# Design review: a minibinder against endolysin

The starting design is a 66-residue minibinder that lays its first helix across a surface of endolysin made mostly of loops.

Target sequence: MAVNKTKKEALKYIGSLEGKGWDFDGYYGWQCYDLANMYWNFLTGESLKGSSAKNIHTDNVAGLKGKAEVIKNTPDFIAQPGDLVIFNGNYGQGYGHVGIVTNGNYDGKVMQFVSLDQNWYGGGLGKTEVAQKIVHNYDFPMHFIRPLYKKESTKKKTNKKKEVKKETATKKAVKKRKIMLVAGHGLTL

Starting binder: MTYRERELFMLTNSYLFASIRLGRPITVAGMRAYLRAHGVDLSPEEARDVFDRFFALYPDSLLPRQ

Predicted complex (target, then binder):
Amino acid sequence: MAVNKTKKEALKYIGSLEGKGWDFDGYYGWQCYDLANMYWNFLTGESLKGSSAKNIHTDNVAGLKGKAEVIKNTPDFIAQPGDLVIFNGNYGQGYGHVGIVTNGNYDGKVMQFVSLDQNWYGGGLGKTEVAQKIVHNYDFPMHFIRPLYKKESTKKKTNKKKEVKKETATKKAVKKRKIMLVAGHGLTL
Amino acid sequence: MTYRERELFMLTNSYLFASIRLGRPITVAGMRAYLRAHGVDLSPEEARDVFDRFFALYPDSLLPRQ
């Protein structure tokens, strides 16, 4: 089974997230996990489970089945726009980090990618850091979650009006216990 | 970019972030030992070349926040 959106719809939605702060679950400000859940909820109507971003791909096996492919980074891998990127525990003070890939080959050598991120610089809790594009290095271990997009059809999907961006909006709130603490940048100062 | 070069870059980046997290100095010898622990065995000369090439290219990636 695919997610409920085409790749074209997914990429348009990702673009609409940039420049705003997103608090999907109403807790702990604008965490990286909140941004990922805005996207996953858009794709599926569901939310990602878990307490740490580094574990998203292992905490959500059942929810991802038939909806996405989990891919471990290897020297042959190239991320694609629309993939979720899962950073290991060397990031985010041990909790990891998650972003939404927008460009899998920033440097032309597949050493760097771009993702849309929240709380990479640590401003999420204080609500001072909007979702923004960040250049990252491919790392190891690193995992990507690639949605199984709905097939494009002959229906007129391009006629939908662009929705007004919401600044701290939750598109469909799913109340969960607070699990996502601080997801910081790659450095602990 | 070759499979080998991507492998070296991924592992040197891994070494960098692990070292920063643990508060350890970033050195050619440290990188070489780290790569060996991950199945990539470099000579001292290869390790110096890899270190100079990858860390010299990405100084800002070593300090993602100022």
């Amino acid at each position: 089974m695919a997610v409920n959106k085409t790749k074209k719809e997914a990429l348009k939605y990702i673009g609409s997230l940039e420049g705003k702060g997103w608090d999907f679950d109403g807790y702990y400000g604008w965490q990286c996990y909140d941004l990922a859940n805005m996207y996953w909820n858009f794709l599926t109507g569901e939310s990602l489970k878990g307490s740490s971003a580094k574990n998203i791909h292992t905490d959500n096996v059942a929810g991802l089945k038939g909806k996405a492919e989990v891919i471990k980074n290897t020297p042959d891998f190239i991320a694609q726009p629309g993939d979720l990127v899962i950073f290991n525990g060397n990031y985010g003070q041990g909790y990891g980090h998650v972003g939404i890939v927008t460009n899998g080959n920033y440097d032309g050598k597949v050493m760097q990618f771009v993702s849309l991120d929240q709380n990479w610089y640590g401003g999420g809790l204080g609500k001072t850091e909007v979702a923004q594009k960040i250049v990252h290095n491919y790392d190891f271990p690193m995992h990507f979650i690639r949605p199984l997009y709905k097939k494009e059809s002959t229906k007129k999907k391009t006629n939908k009006k662009k929705e007004v961006k919401k600044e701290t909006a939750t598109k469909k709130a799913v109340k969960k216990r607070k699990i996502m603490l601080v997801a910081g940048h790659g450095l602990t100062l | 970019m070759t499979y080998r070069e991507r492998e070296l870059f991924m592992l040197t980046n891994s070494y960098l972030f692990a070292s920063i997290r643990l508060g350890r100095p970033i050195t050619v010898a440290g990188m070489r030992a780290y790569l060996r622990a991950h199945g990539v065995d470099l000579s001292p000369e290869e390790a110096r070349d890899v270190f100079d090439r990858f860390f010299a290219l990405y100084p800002d990636s070593l300090l993602p926040r100022q």

Binder R6 hydrogen-bonds to the backbone of target P75, F77 and V110, while binder M10 rests against target N73, T74, P75 and F140. Further along the helix, N13 and S14 hydrogen-bond to the target's N137–F140 stretch, and binder F17 meets target Y91.

Nothing was assayed: all structures and binding effects are model predictions. Each step alters the parent, the best design so far. Residues belong to the binder unless marked as the target's.

## Step 1: Y3R+F17A+R65L

The predicted verdict on Y3R+F17A+R65L is stabilizing for binding, and it becomes the parent. R3 keeps the tyrosine's packing against target P75 and D76 and adds a salt bridge to that aspartate. The small A17 fits beside target N90 and Y91, while loop residue L65 makes no lasting contact. The charge pair plausibly helps, but the binder shifts and no substitution is isolated.

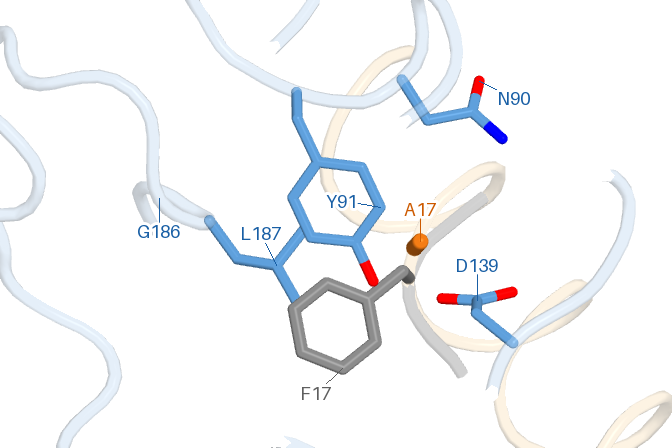
F17A near target N90 and Y91, with the old side chain gray, the new one orange and target residues blue. In every panel, a dashed line is a polar contact in that particular model; the text goes by what most predictions agree on, which may be fewer bonds.

## Step 2: R3Y+M10Q+A17R

With R3Y+M10Q+A17R, modelled binding would probably be severely compromised. The salt bridge disappears, and I20 leaves target L187 and T188 as the binder moves. Q10 hydrogen-bonds to target N73 and the target V110 backbone, which may not repay burying a polar amide.

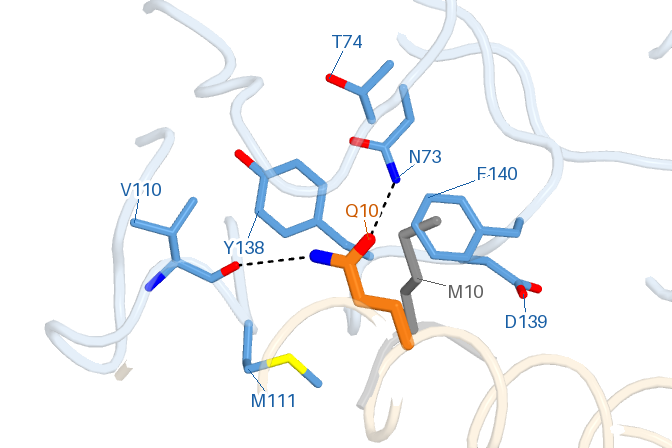
M10Q among target N73, V110, M111 and F140.

## Step 3: R6F+S14H+H38W

Seemingly, R6F+S14H+H38W has far lower predicted affinity than the parent. No reliable placement emerges, so explanations rest on the parent's contacts. Phenylalanine cannot reproduce R6's hydrogen bond to the target P75 backbone, and larger rings at 14 and at 38, in helix 2, may crowd target F140.

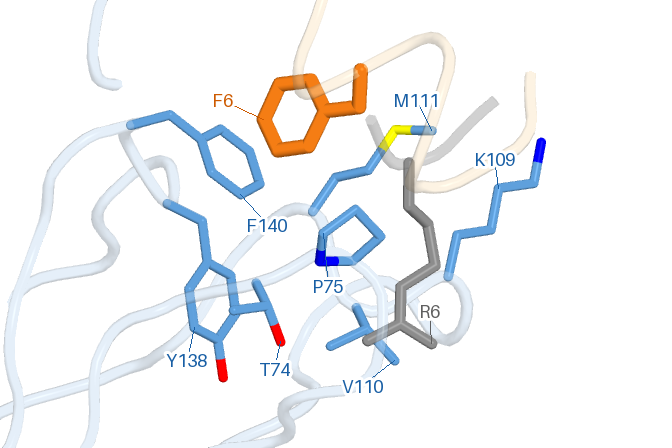
R6F near target P75 and V110.

## Step 4: R6N+A17I+H38N

R6N+A17I+H38N is predicted to bind much less strongly, and its position is uncertain. Asparagine may be too short to reach the target backbone as R6 does. Branched I17 could crowd target N90 and Y91, and N38 removes a ring that lay against target F140.

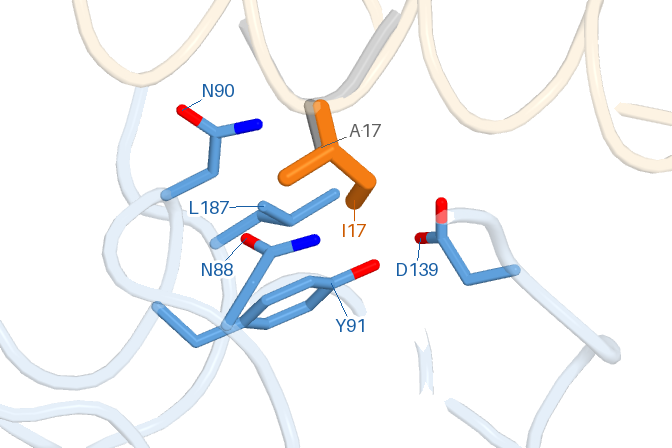
A17I overlaid on the parent's pose, near target N90 and Y91.

## Step 5: R6G+N13H+S61E

Modelled engagement likely fades sharply with R6G+N13H+S61E, leaving no dependable arrangement. Glycine removes R6's side chain entirely, and histidine may not preserve N13's hydrogen bonds to target N137 and Y138. S61 only grazed the target. Every R6 replacement fares badly, though always alongside other substitutions.

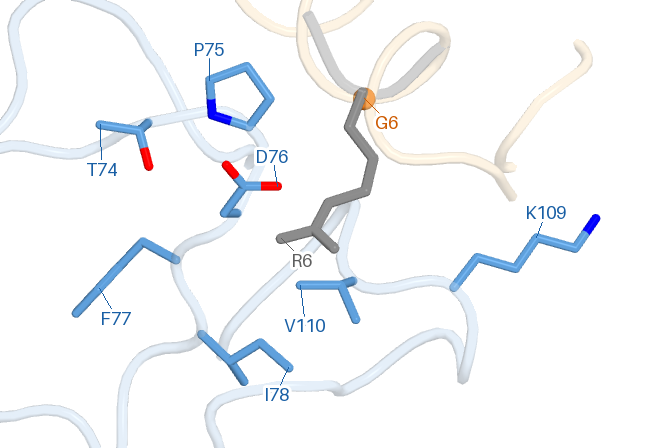
R6G overlaid on the parent's pose, near target P75 and V110.

## Step 6: E7D+A18M+L57F

There is reason to expect that E7D+A18M+L57F makes binding much weaker. The complex cannot be placed with confidence. In the parent, E7 leans on target P75, while A18 and L57 only brush target N90 and M111, respectively. These modest contacts do not explain so large a loss.

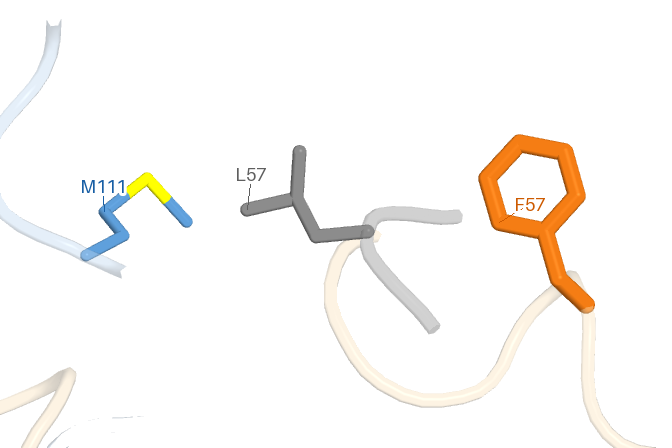
L57F overlaid on the parent's pose, beside target M111.

## Step 7: M10L+R21H+M31A

M10L+R21H+M31A is computed to be strongly stabilizing for binding and becomes the parent. L10 stays on target P75 but trades target T74 and F140 for target M111, Y138 and D139. In the shifted pose, R6 gains hydrogen bonds to the backbone of target T74 and V110, and N13 gains one to target D139.

H21 keeps contact with target N90, and position 31 stays off the interface. Leucine's compact, branched shape may seat the helix better for its polar neighbors, although the credit belongs to the trio.

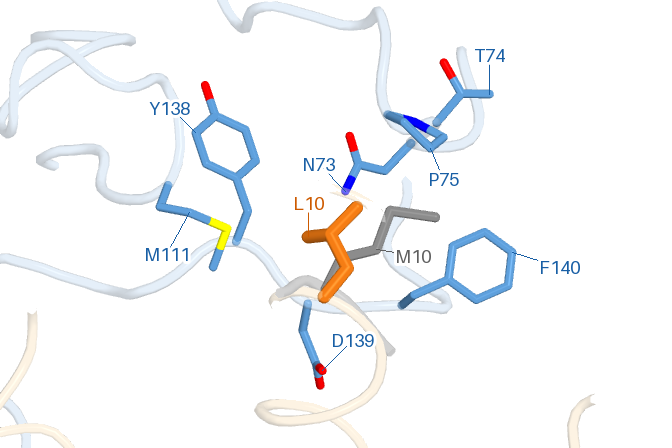
M10L among target P75, M111, Y138 and D139.

## Step 8: N13S+A18E+P64R

If N13S+A18E+P64R is introduced, predicted binding is badly compromised. The shorter S13 loses the hydrogen bonds to target N137 and D139, a plausible cause. E18 settles against target N90, while R64 finds no steady partner.

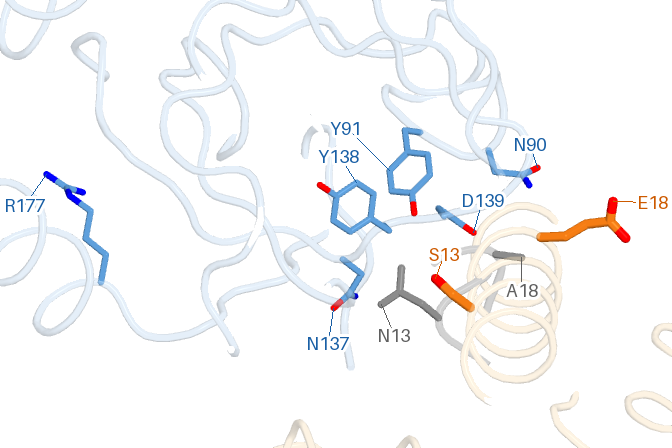
N13S and A18E near target N90, N137 and D139.

## Step 9: F9W+P25R+I26V

The computed affinity of F9W+P25R+I26V appears lower than the parent's. W9 retains phenylalanine's contact with target M111 and adds a hydrogen bond to its backbone. However, L10 loses that methionine and N13 its bond to target D139, suggesting that the larger ring displaces the helix. Loop positions 25 and 26 remain off the interface but could affect the fold.

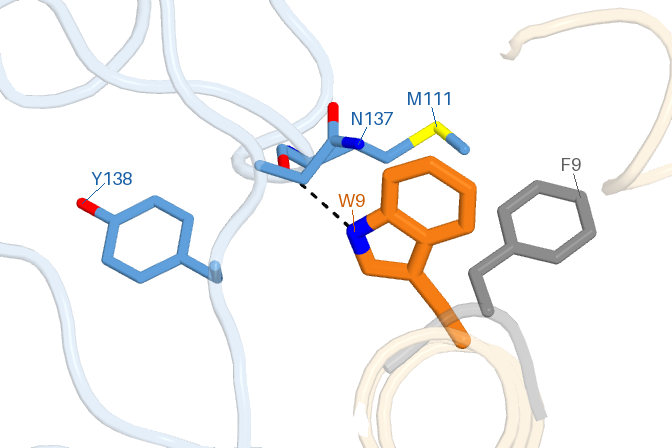
F9W beside target M111, N137 and Y138.

## Step 10: A17S+L62Y+P64W

A17S+L62Y+P64W is expected to bind about as strongly as the parent, which is retained. The S17 hydroxyl adds hydrogen bonds to target N90 and D139, and W64 takes over the contact with target L187 that position 62 gives up. Gains and losses may cancel.

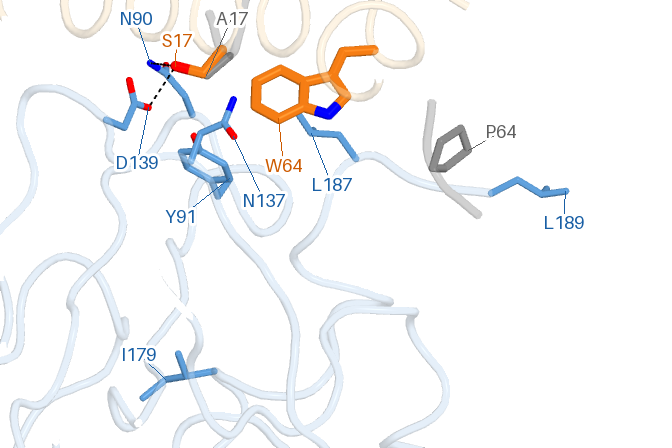
A17S and P64W near target N90, D139 and L187.

## Step 11: L10A+S14D+S61A

With L10A+S14D+S61A, predicted engagement falls steeply, and no trustworthy pose remains. Alanine probably underfills L10's space, and D14 puts a negative charge near target D139. A61 lacks the hydroxyl that bonded to target N137.

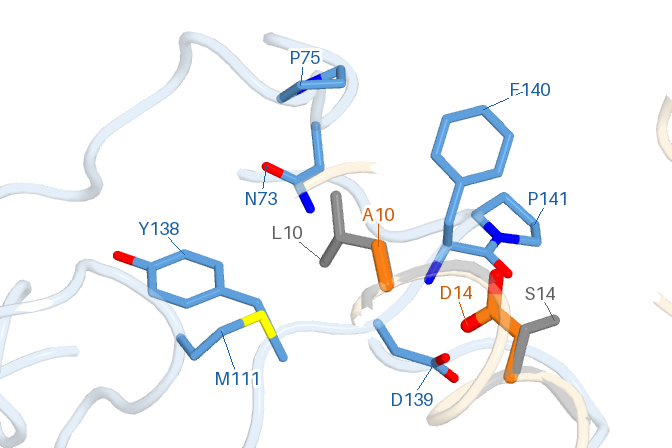
L10A and S14D overlaid on the parent's pose, near target M111, D139 and F140.

## Step 12: L10K+A17V+P64K

Much weaker binding is to be expected from L10K+A17V+P64K. Its placement is unresolved, but lysine would bring a charge into L10's largely nonpolar surroundings. Valine adds bulk beside target Y91, whereas P64 had little contact to lose.

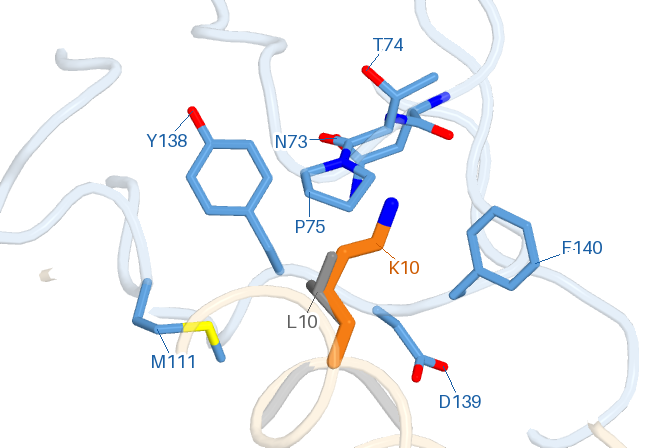
L10K overlaid on the parent's pose, among target P75, M111 and Y138.

## Step 13: Y58Q+S61L+P64Q

The modelled verdict on Y58Q+S61L+P64Q is destabilizing for binding. In the parent's C-terminal loop, Y58 hydrogen-bonds to target D107 and lies against target M111 and Q112. Q58 instead bonds to target N137, which loses its bonds from positions 13 and 61. Q64 stays peripheral. Both the missing ring and the rearranged bonds may contribute.

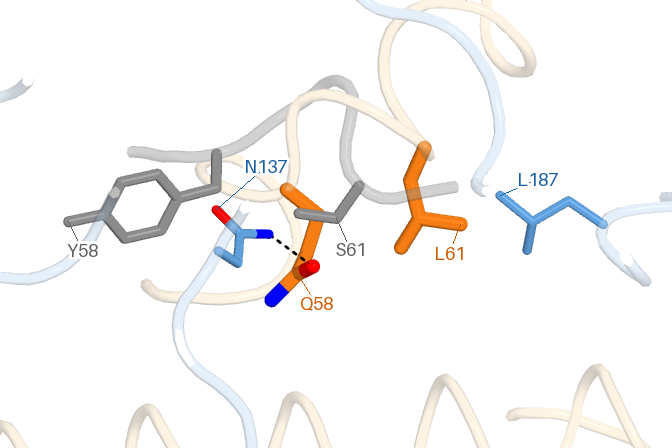
Y58Q and S61L near target N137 and L187, with the parent overlaid on the new pose.

## Step 14: N13F+S61I+L62S

Making N13F+S61I+L62S would probably impair modelled binding greatly. F13 and I61 cannot supply their predecessors' side-chain hydrogen bonds to target N137. As the binder moves, S14 loses its bond to target D139 and R6 its bond to target T74. New contacts, including S62's bond to the target V135 backbone, apparently do not compensate.

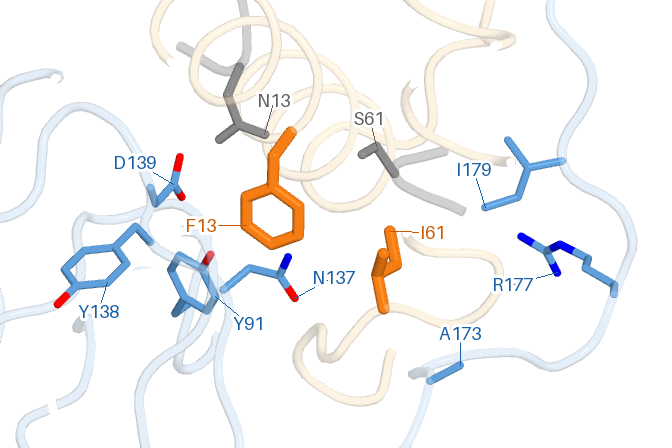
N13F and S61I near target N137 and D139.

## Step 15: A17G+H21R+S61A

A17G+H21R+S61A seemingly has lower predicted affinity than the parent. G17 gives up packing against target Y91 and may loosen the helix, while A61 loses the bond to target N137. R21 touches target N90 as histidine did. Renewed packing around target F140 seems insufficient to offset the losses.

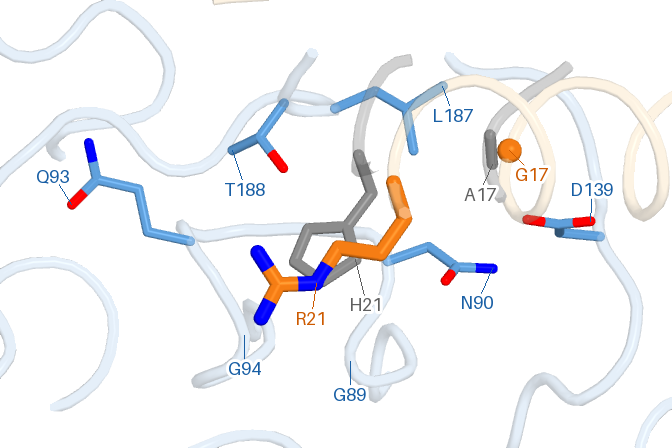
H21R and A17G near target N90, Q93 and D139.

## Step 16: E7L+L10W+H21N

E7L+L10W+H21N probably binds less strongly, by prediction. L7 and N21 keep their predecessors' contacts with target P75 and N90, respectively. W10 spreads onto target N73, T74 and F140, but R6 loses its bonds to the backbone of target T74 and V110. The bulky indole may gain its surface at the arginine's expense.

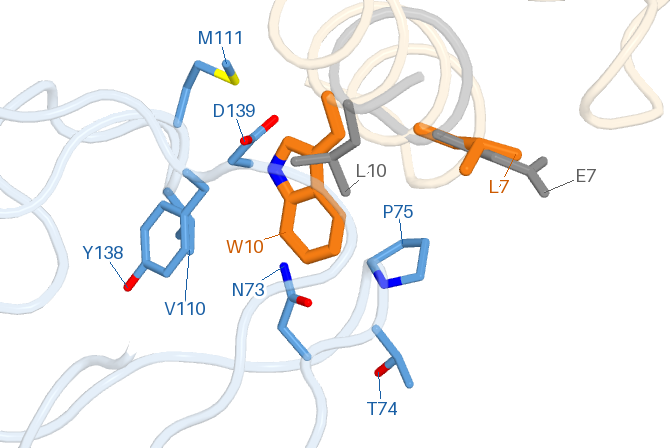
L10W and E7L near target T74, P75 and M111.

## Step 17: N13F+A18L+P64R

Computed engagement likely fades markedly with N13F+A18L+P64R. F13 reaches target I179 and L181 but forfeits the hydrogen bonds to target N137 and D139. L18 meets target N90, and R64 has no stable contact. L10 and S14 also lose their hold on target D139, again suggesting that nonpolar bulk at 13 upsets its neighbors.

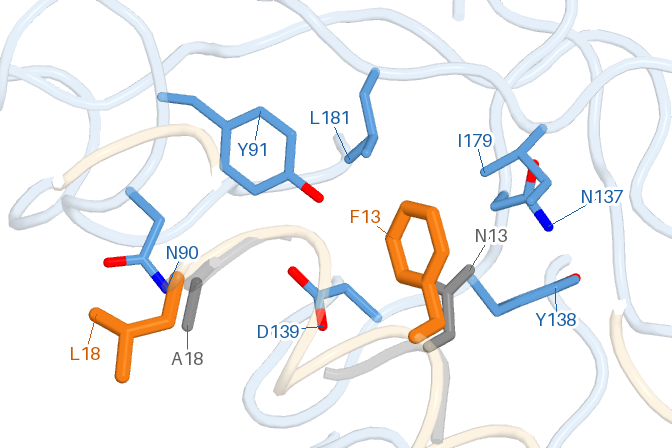
N13F and A18L near target N90, N137, D139 and I179.

## The resulting design

The best design comes from step 7 and carries Y3R+M10L+F17A+R21H+M31A+R65L. It is predicted to bind far better than the start, with a confidently modelled interface.

Final binder: MTRRERELFLLTNSYLAASIHLGRPITVAGARAYLRAHGVDLSPEEARDVFDRFFALYPDSLLPLQ

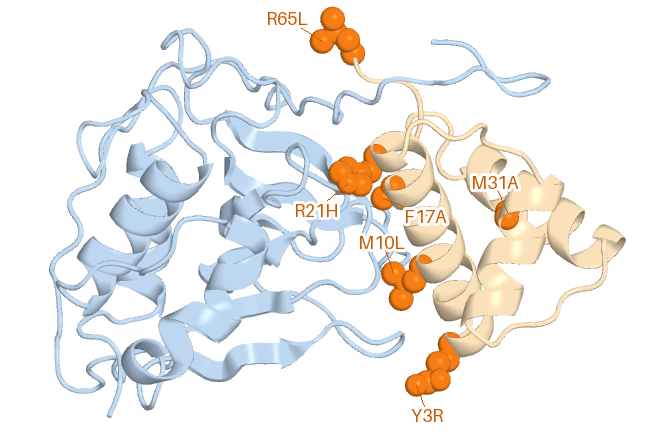
The final complex, with the target pale blue, the binder pale orange and side chains that differ from the start as orange spheres.

## What this target wants

The predictions favor a helix with a medium-sized hydrophobic residue flanked by polar contacts. Because substitutions came in groups, each preference is an inference.

Leucine suits position 10, against target P75, M111 and Y138. Position 6 favors arginine, long enough to donate hydrogen bonds to separate target loops. N13 and a small S14 suit the target's N137–F140 stretch, and R3 complements target D76. Position 17 accommodates alanine or serine. F9 and Y58 add aromatic packing on target M111, and S61 offers a hydroxyl to target N137.

The predictions disfavor replacing R6 or N13, putting an acid or a ring at 14, and making position 10 polar, charged, tiny or very bulky. Extra packing tends not to pay when it costs the central hydrogen bonds.